# Side-chain edits at a nanobody interface with D-aminoacyl-tRNA deacylase

A loop glutamate is the most distinctive residue of this site on bacterial D-aminoacyl-tRNA deacylase, offering the starting nanobody a salt bridge, a hydrogen bond and a surface to lie against. Around it are strands bearing alanines, prolines and further charged residues. Every structure and binding verdict here comes from computation, not experiment.

Target sequence: MVALVQRVSEAAVEIDGAPVGAIEHGLLILLGVHEDDTRTESAWCAEKCARLRVFPDADGKMDESLLDTGGDALVVPQFTLYGDTSVGNRPSFTEAAPPDRADRLYEHFVRELEGHLGQDVPTGEFGAMMDVRLTNDGPVTLWVERRADE

Starting nanobody (VHH, 124 residues): QVQLQESGGGLVQAGGSLRLSCTTSGFTYSPLIISWFRQAPGEEREFVGAIVASLGLTDYADSVKGRFTISRDNAKNTFYLQMNSLKTEDTAVYYCAKNKPVAEFSLAEDYEYWGQGTQVTVSS

Numbering is sequential along each chain and follows no antibody scheme, and the target glutamate is Glu24. Each trial edits the template, meaning the best design so far, and is compared with it.

## Trial 1: V102L

Binder Val102, in CDR3, shares a main-chain hydrogen bond with target Ala22. Scoring V102L suggests poorer binding to the target. The variant cannot be placed reliably, and valine stays. A β-branched residue may better support the extended backbone that pairs with the target strand.

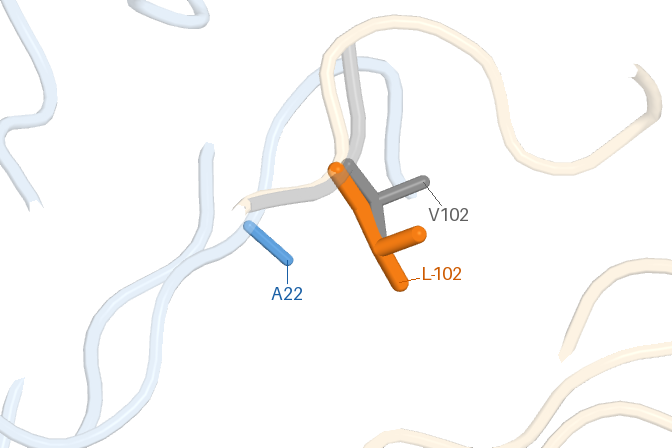
V102L near target Ala22, with the old side chain gray, the new one orange and target residues blue. Throughout, dashed lines are the polar contacts of just the one model drawn; a bond that most other predictions lack is treated as absent in the text.

## Trial 2: F105Y

Binder Phe105, in CDR3, rests against target Pro19. The F105Y form is predicted to perform far worse than the template and is dropped. Its contacts are uncertain, but tyrosine adds only a hydroxyl, which may be hard to fit or desolvate against this nonpolar patch.

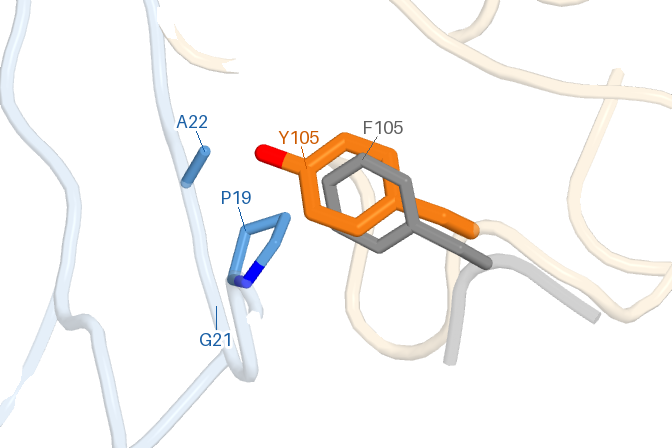
F105Y with target Pro19, Gly21 and Ala22.

## Trial 3: K98N

Binder Lys98, in CDR3, forms the salt bridge with target Glu24. Predicted binding under K98N is impaired, so lysine is kept. No dependable arrangement of the complex emerges. Asparagine is shorter and neutral, and presumably cannot replace the charge pairing.

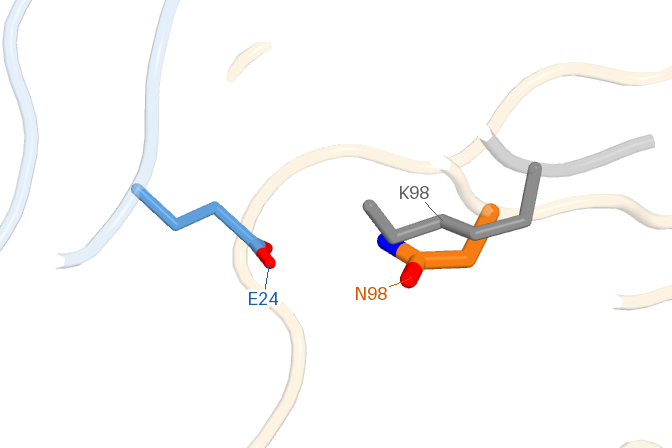
K98N with target Glu24.

## Trial 4: I33E

Binder Ile33, in CDR1, lies across target Ala22, Ile23 and Glu24. The I33E variant is computed to bind far worse and is set aside. Its placement is unresolved, although trading hydrophobic contact for a carboxylate beside Glu24 is plausibly costly.

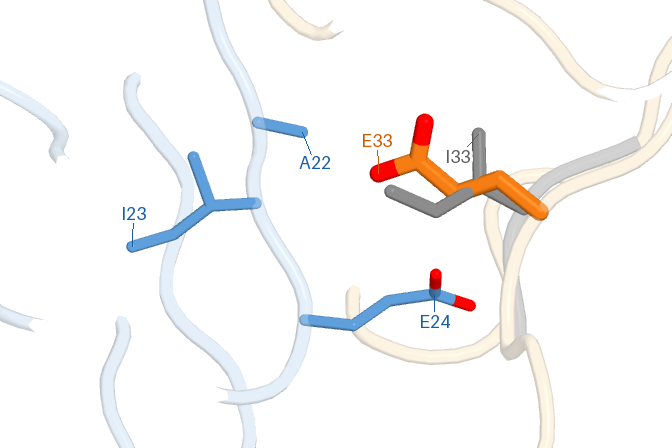
I33E with target Ala22, Ile23 and Glu24.

## Trial 5: L32W

Binder Leu32, in CDR1, touches target Glu10 and Glu24 and makes a backbone hydrogen bond to the latter. The modelled effect of L32W is a looser hold on the target, and the template stands. The variant has no well-defined position, perhaps because an indole is too bulky beside these glutamates.

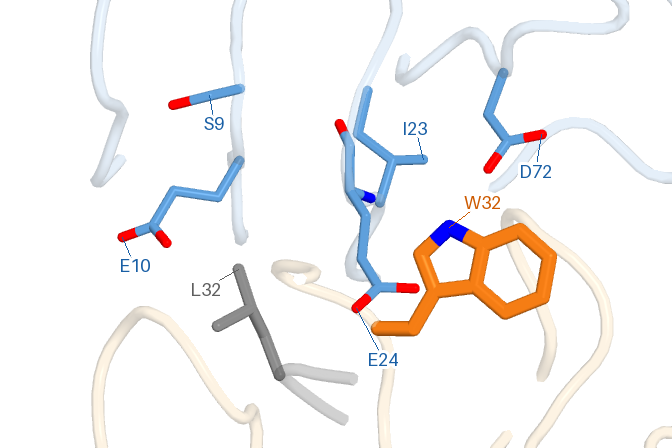
L32W laid onto the template's pose, with target Glu10, Ile23 and Glu24.

## Trial 6: V102F

This edit puts an aromatic ring at binder Val102, the backbone partner of target Ala22. With V102F, the binder is expected to bind less avidly, and valine again stays. The new contacts cannot be assigned. Both leucine and phenylalanine add bulk and remove β-branching, and either change could disturb the pairing.

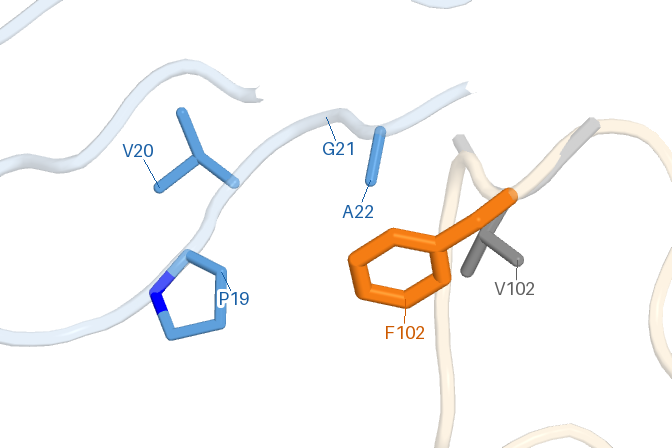
V102F with target Pro19, Val20, Gly21 and Ala22.

## Trial 7: L32N

Binder Leu32, lying against target Glu10 and Glu24, becomes a small amide. Scoring L32N suggests better binding, and the variant becomes the template. Asn32 keeps the contact and backbone hydrogen bond with Glu24 but no longer touches Glu10. A compact polar side chain probably suits these acidic surroundings better than leucine or tryptophan.

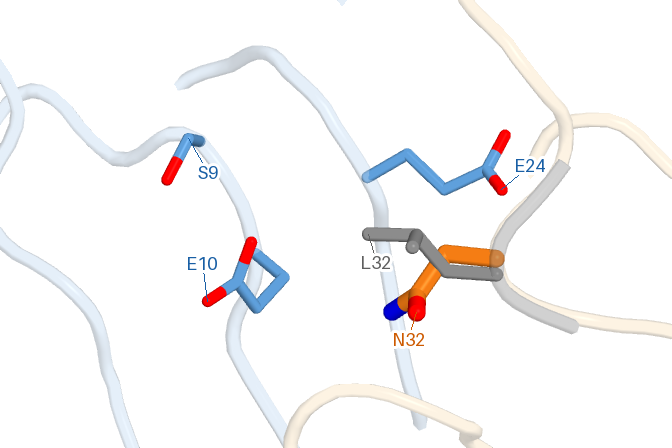
L32N with target Ser9, Glu10 and Glu24.

## Trial 8: L57Y

Binder Leu57, in CDR2, sits against target Pro19 and Arg133. The L57Y form is predicted to perform far worse than the template and is discarded. No trustworthy geometry results, but a long, rigid ring may not fit where leucine does.

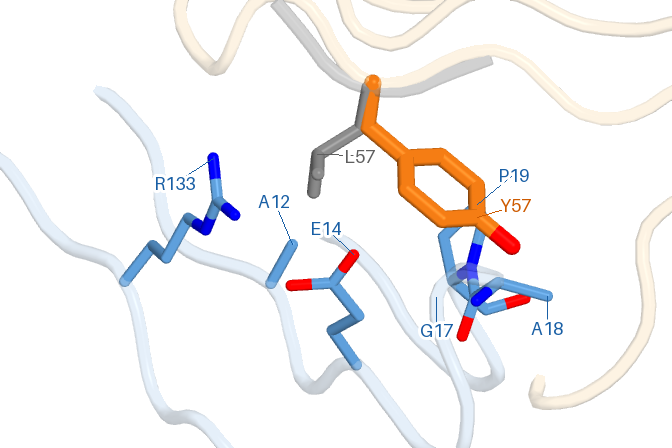
L57Y laid onto the template's pose, with target Glu14, Pro19 and Arg133.

## Trial 9: P31K

Binder Pro31, in CDR1, only grazes target Glu24. Computed binding under P31K is severely impaired, so proline remains. The variant's position is uncertain, and so faint a contact does not explain the loss. Proline may instead shape the loop that presents binder Asn32 and Ile33.

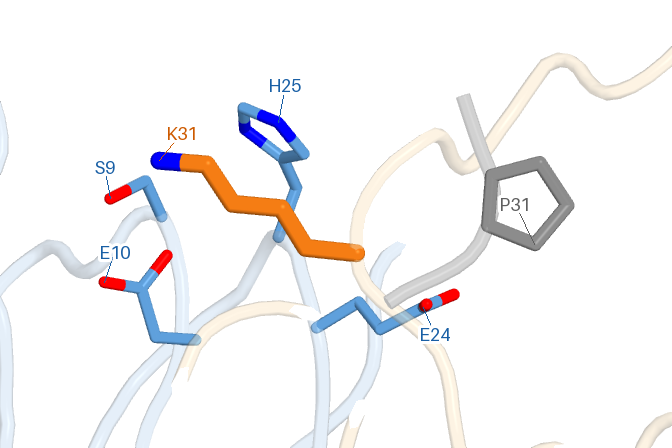
P31K laid onto the template's pose, with target Glu10, Glu24 and His25.

## Trial 10: L57Q

Here a polar chain replaces binder Leu57, which meets target Pro19 and Arg133. The L57Q variant is predicted to bind far worse and is not retained. It cannot be positioned with confidence. Together with L57Y, this suggests that the proline ring and arginine stem favor a moderately sized aliphatic partner.

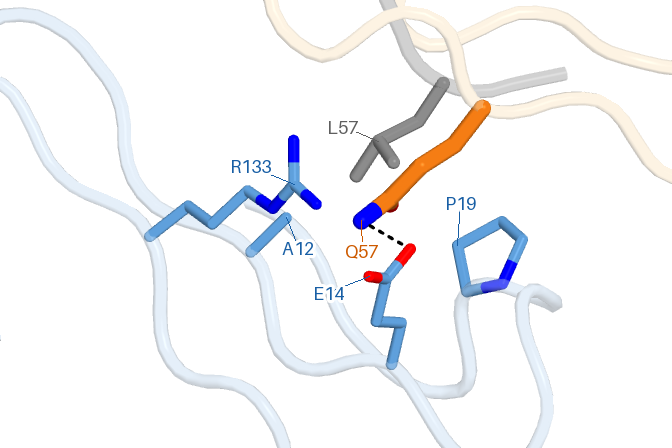
L57Q with target Ala12, Glu14, Pro19 and Arg133.

## Trial 11: I33K, S54Y, L57R and K100T

Binder Ile33 covers target Ala22 to Glu24 and, in this template, makes a backbone hydrogen bond to Glu24. In CDR2, Ser54 hydrogen-bonds to target Glu10, and Leu57 meets target Pro19 and Arg133. In CDR3, Lys100 touches target Asp72 and hydrogen-bonds to the backbone of target Gly70.

The modelled effect of the four edits is a far looser hold, and none is carried forward. The complex is too uncertain to show new contacts. Lost hydrophobic contact or crowding near Glu10 could contribute, but no edit can be singled out.

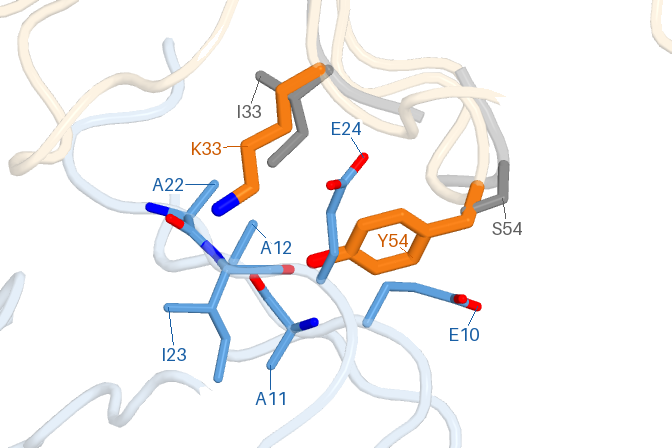
S54Y and I33K laid onto the template's pose, with target Glu10, Ala22, Ile23 and Glu24.

## Trial 12: Y29N, I33T, D59Y and P101R

In the binder's CDR1, Tyr29 leans on target His25 and Ile33 on target Ala22 to Glu24. Asp59 in CDR2 touches target Pro19, while Pro101 in CDR3 touches target Asp72 and Pro122.

With these edits, the binder is expected to bind far less avidly, and the template is unchanged. No reliable binding mode appears. Because all three loops change together, the loss cannot be apportioned.

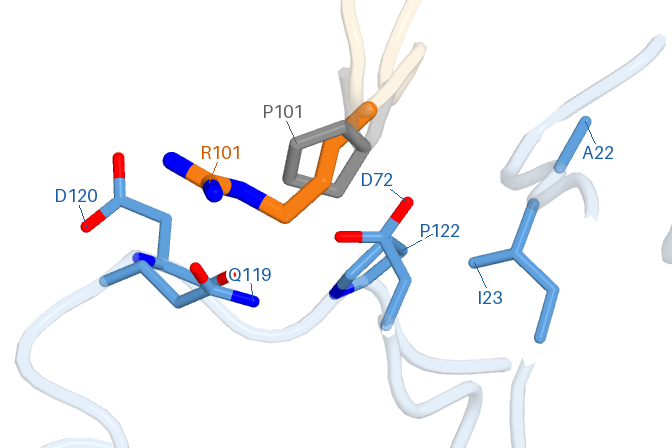
P101R, one of the four edits, with target Asp72, Gln119, Asp120 and Pro122.

## Trial 13: P101R

Binder Pro101, against target Asp72 and Pro122, is now edited alone. Scoring P101R suggests far better binding, and this variant becomes the template.

Arg101 keeps both contacts, reaches target Gln119 and forms a salt bridge with Asp72. Neighboring binder Lys100 gains its own salt bridge to Asp72, along with contact and a main-chain hydrogen bond to target Glu24. A long cation probably complements this acidic patch, and removing proline may let the backbone settle closer. The loss in trial 12 therefore seems to stem from the other edits, or from the combination.

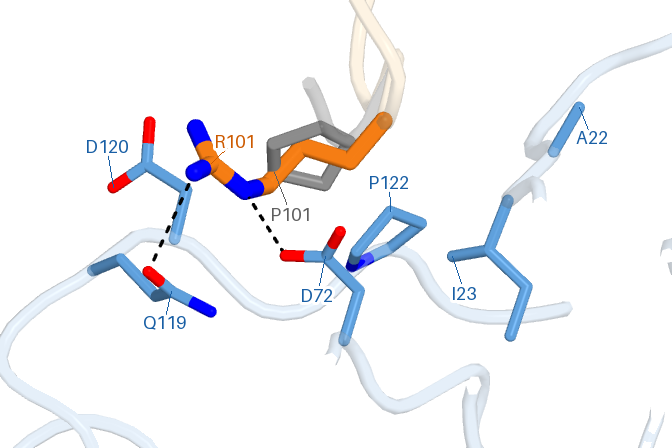
P101R with target Asp72, Gln119, Asp120 and Pro122.

## Trial 14: F105L

Binder Phe105 now stretches along target Pro19, Val20, Gly21 and Ala22. The F105L form is predicted to perform far worse than the template, so phenylalanine stays. Leu105 reaches only Pro19, and binder Lys100 loses its salt bridge to target Asp72. Given the tyrosine result too, this stretch appears to favor a broad, flat ring without a polar tip.

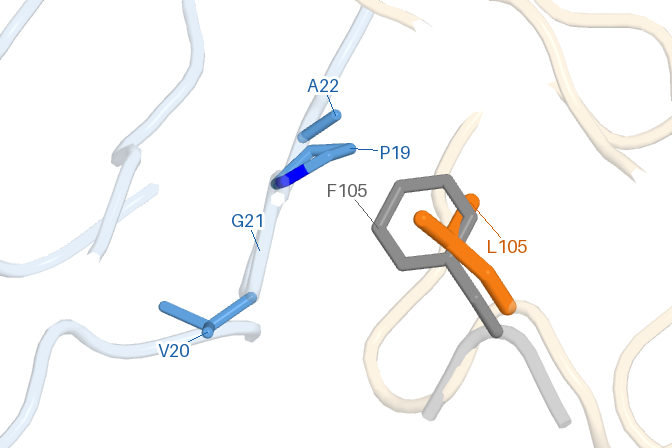
F105L with target Pro19, Val20, Gly21 and Ala22.

## Trial 15: Y29F, I34L, K100Y and E104D

Binder Tyr29 touches target His25, whereas Ile34 in CDR1 and Glu104 in CDR3 make no lasting target contact. Binder Lys100 lies against target Glu24 and Asp72, hydrogen-bonds to the backbones of Glu24 and Gly70, and pairs its charge with Asp72. Predicted binding under the four edits is improved, and all enter the template.

Phe29 still touches His25, Leu34 remains without a steady partner, and Asp104 just brushes target Val20. Tyr100 retains only the main-chain bond to Glu24. These contacts do not explain the gain, and no single edit can be credited. They do suggest that the lysine side chain is dispensable in this setting.

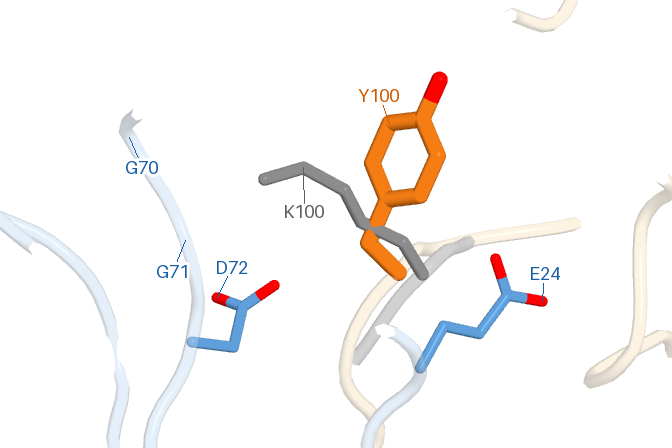
K100Y with target Glu24, Gly70, Gly71 and Asp72.

## Trial 16: R101D

Binder Arg101 contacts target Asp72, Gln119 and Pro122, with a salt bridge to Asp72. The R101D variant is computed to bind far worse, and arginine is kept. Although the geometry is unresolved, aspartate would face like charges at target Asp72 and nearby Asp120. The order of arginine, then proline, then aspartate fits a preference for positive charge.

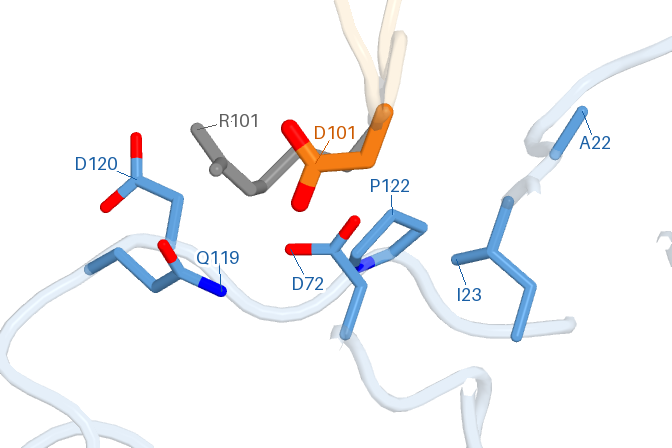
R101D with target Asp72, Gln119, Asp120 and Pro122.

## The design carrying Y29F, L32N, I34L, K100Y, P101R and E104D

The best design overall is the template from trial 15. It is predicted to bind far better than the starting nanobody, and its interface is modelled with confidence.

Final sequence: QVQLQESGGGLVQAGGSLRLSCTTSGFTFSPNILSWFRQAPGEEREFVGAIVASLGLTDYADSVKGRFTISRDNAKNTFYLQMNSLKTEDTAVYYCAKNYRVADFSLAEDYEYWGQGTQVTVSS

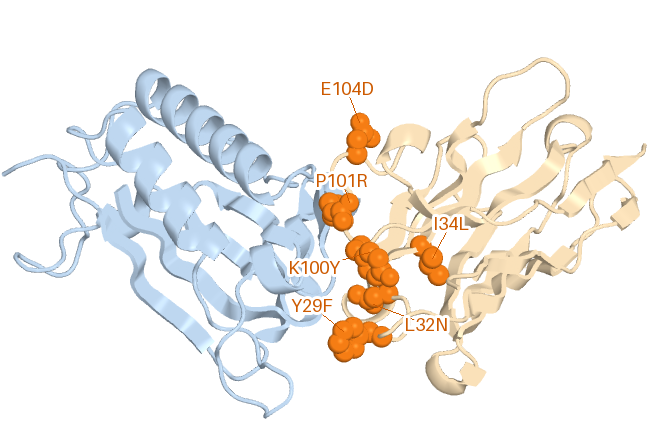
The whole final complex, with the target pale blue, the binder pale orange and side chains that differ from the start as orange spheres.

## What the target wants from a binder

The predictions favor a binder whose backbone pairs with the target while selected side chains answer its acids. Binder positions 100 and 102 bond to the main chain of target Glu24 and Ala22, with compact valine preferred at 102. Binder Lys98 pairs with Glu24, and Arg101, the clearest single gain, pairs with target Asp72. At binder position 32, beside Glu24, small polar asparagine is favored.

The favored nonpolar contacts are closely fitted: binder Ile33 over target Ala22 to Glu24, binder Leu57 against target Arg133, and binder Phe105 along target Pro19 to Ala22. Binder Ser54 and Leu55 near target Glu10, and the ring at binder position 29 against target His25, also line the interface, although no trial isolates their value.

The predictions disfavor extra bulk at binder positions 32 and 102, acids at 33 and 101, tyrosine or glutamine at 57, and tyrosine or leucine at 105. They also argue for keeping the charge of binder Lys98 and for leaving Pro31 in place, however little it touches the target.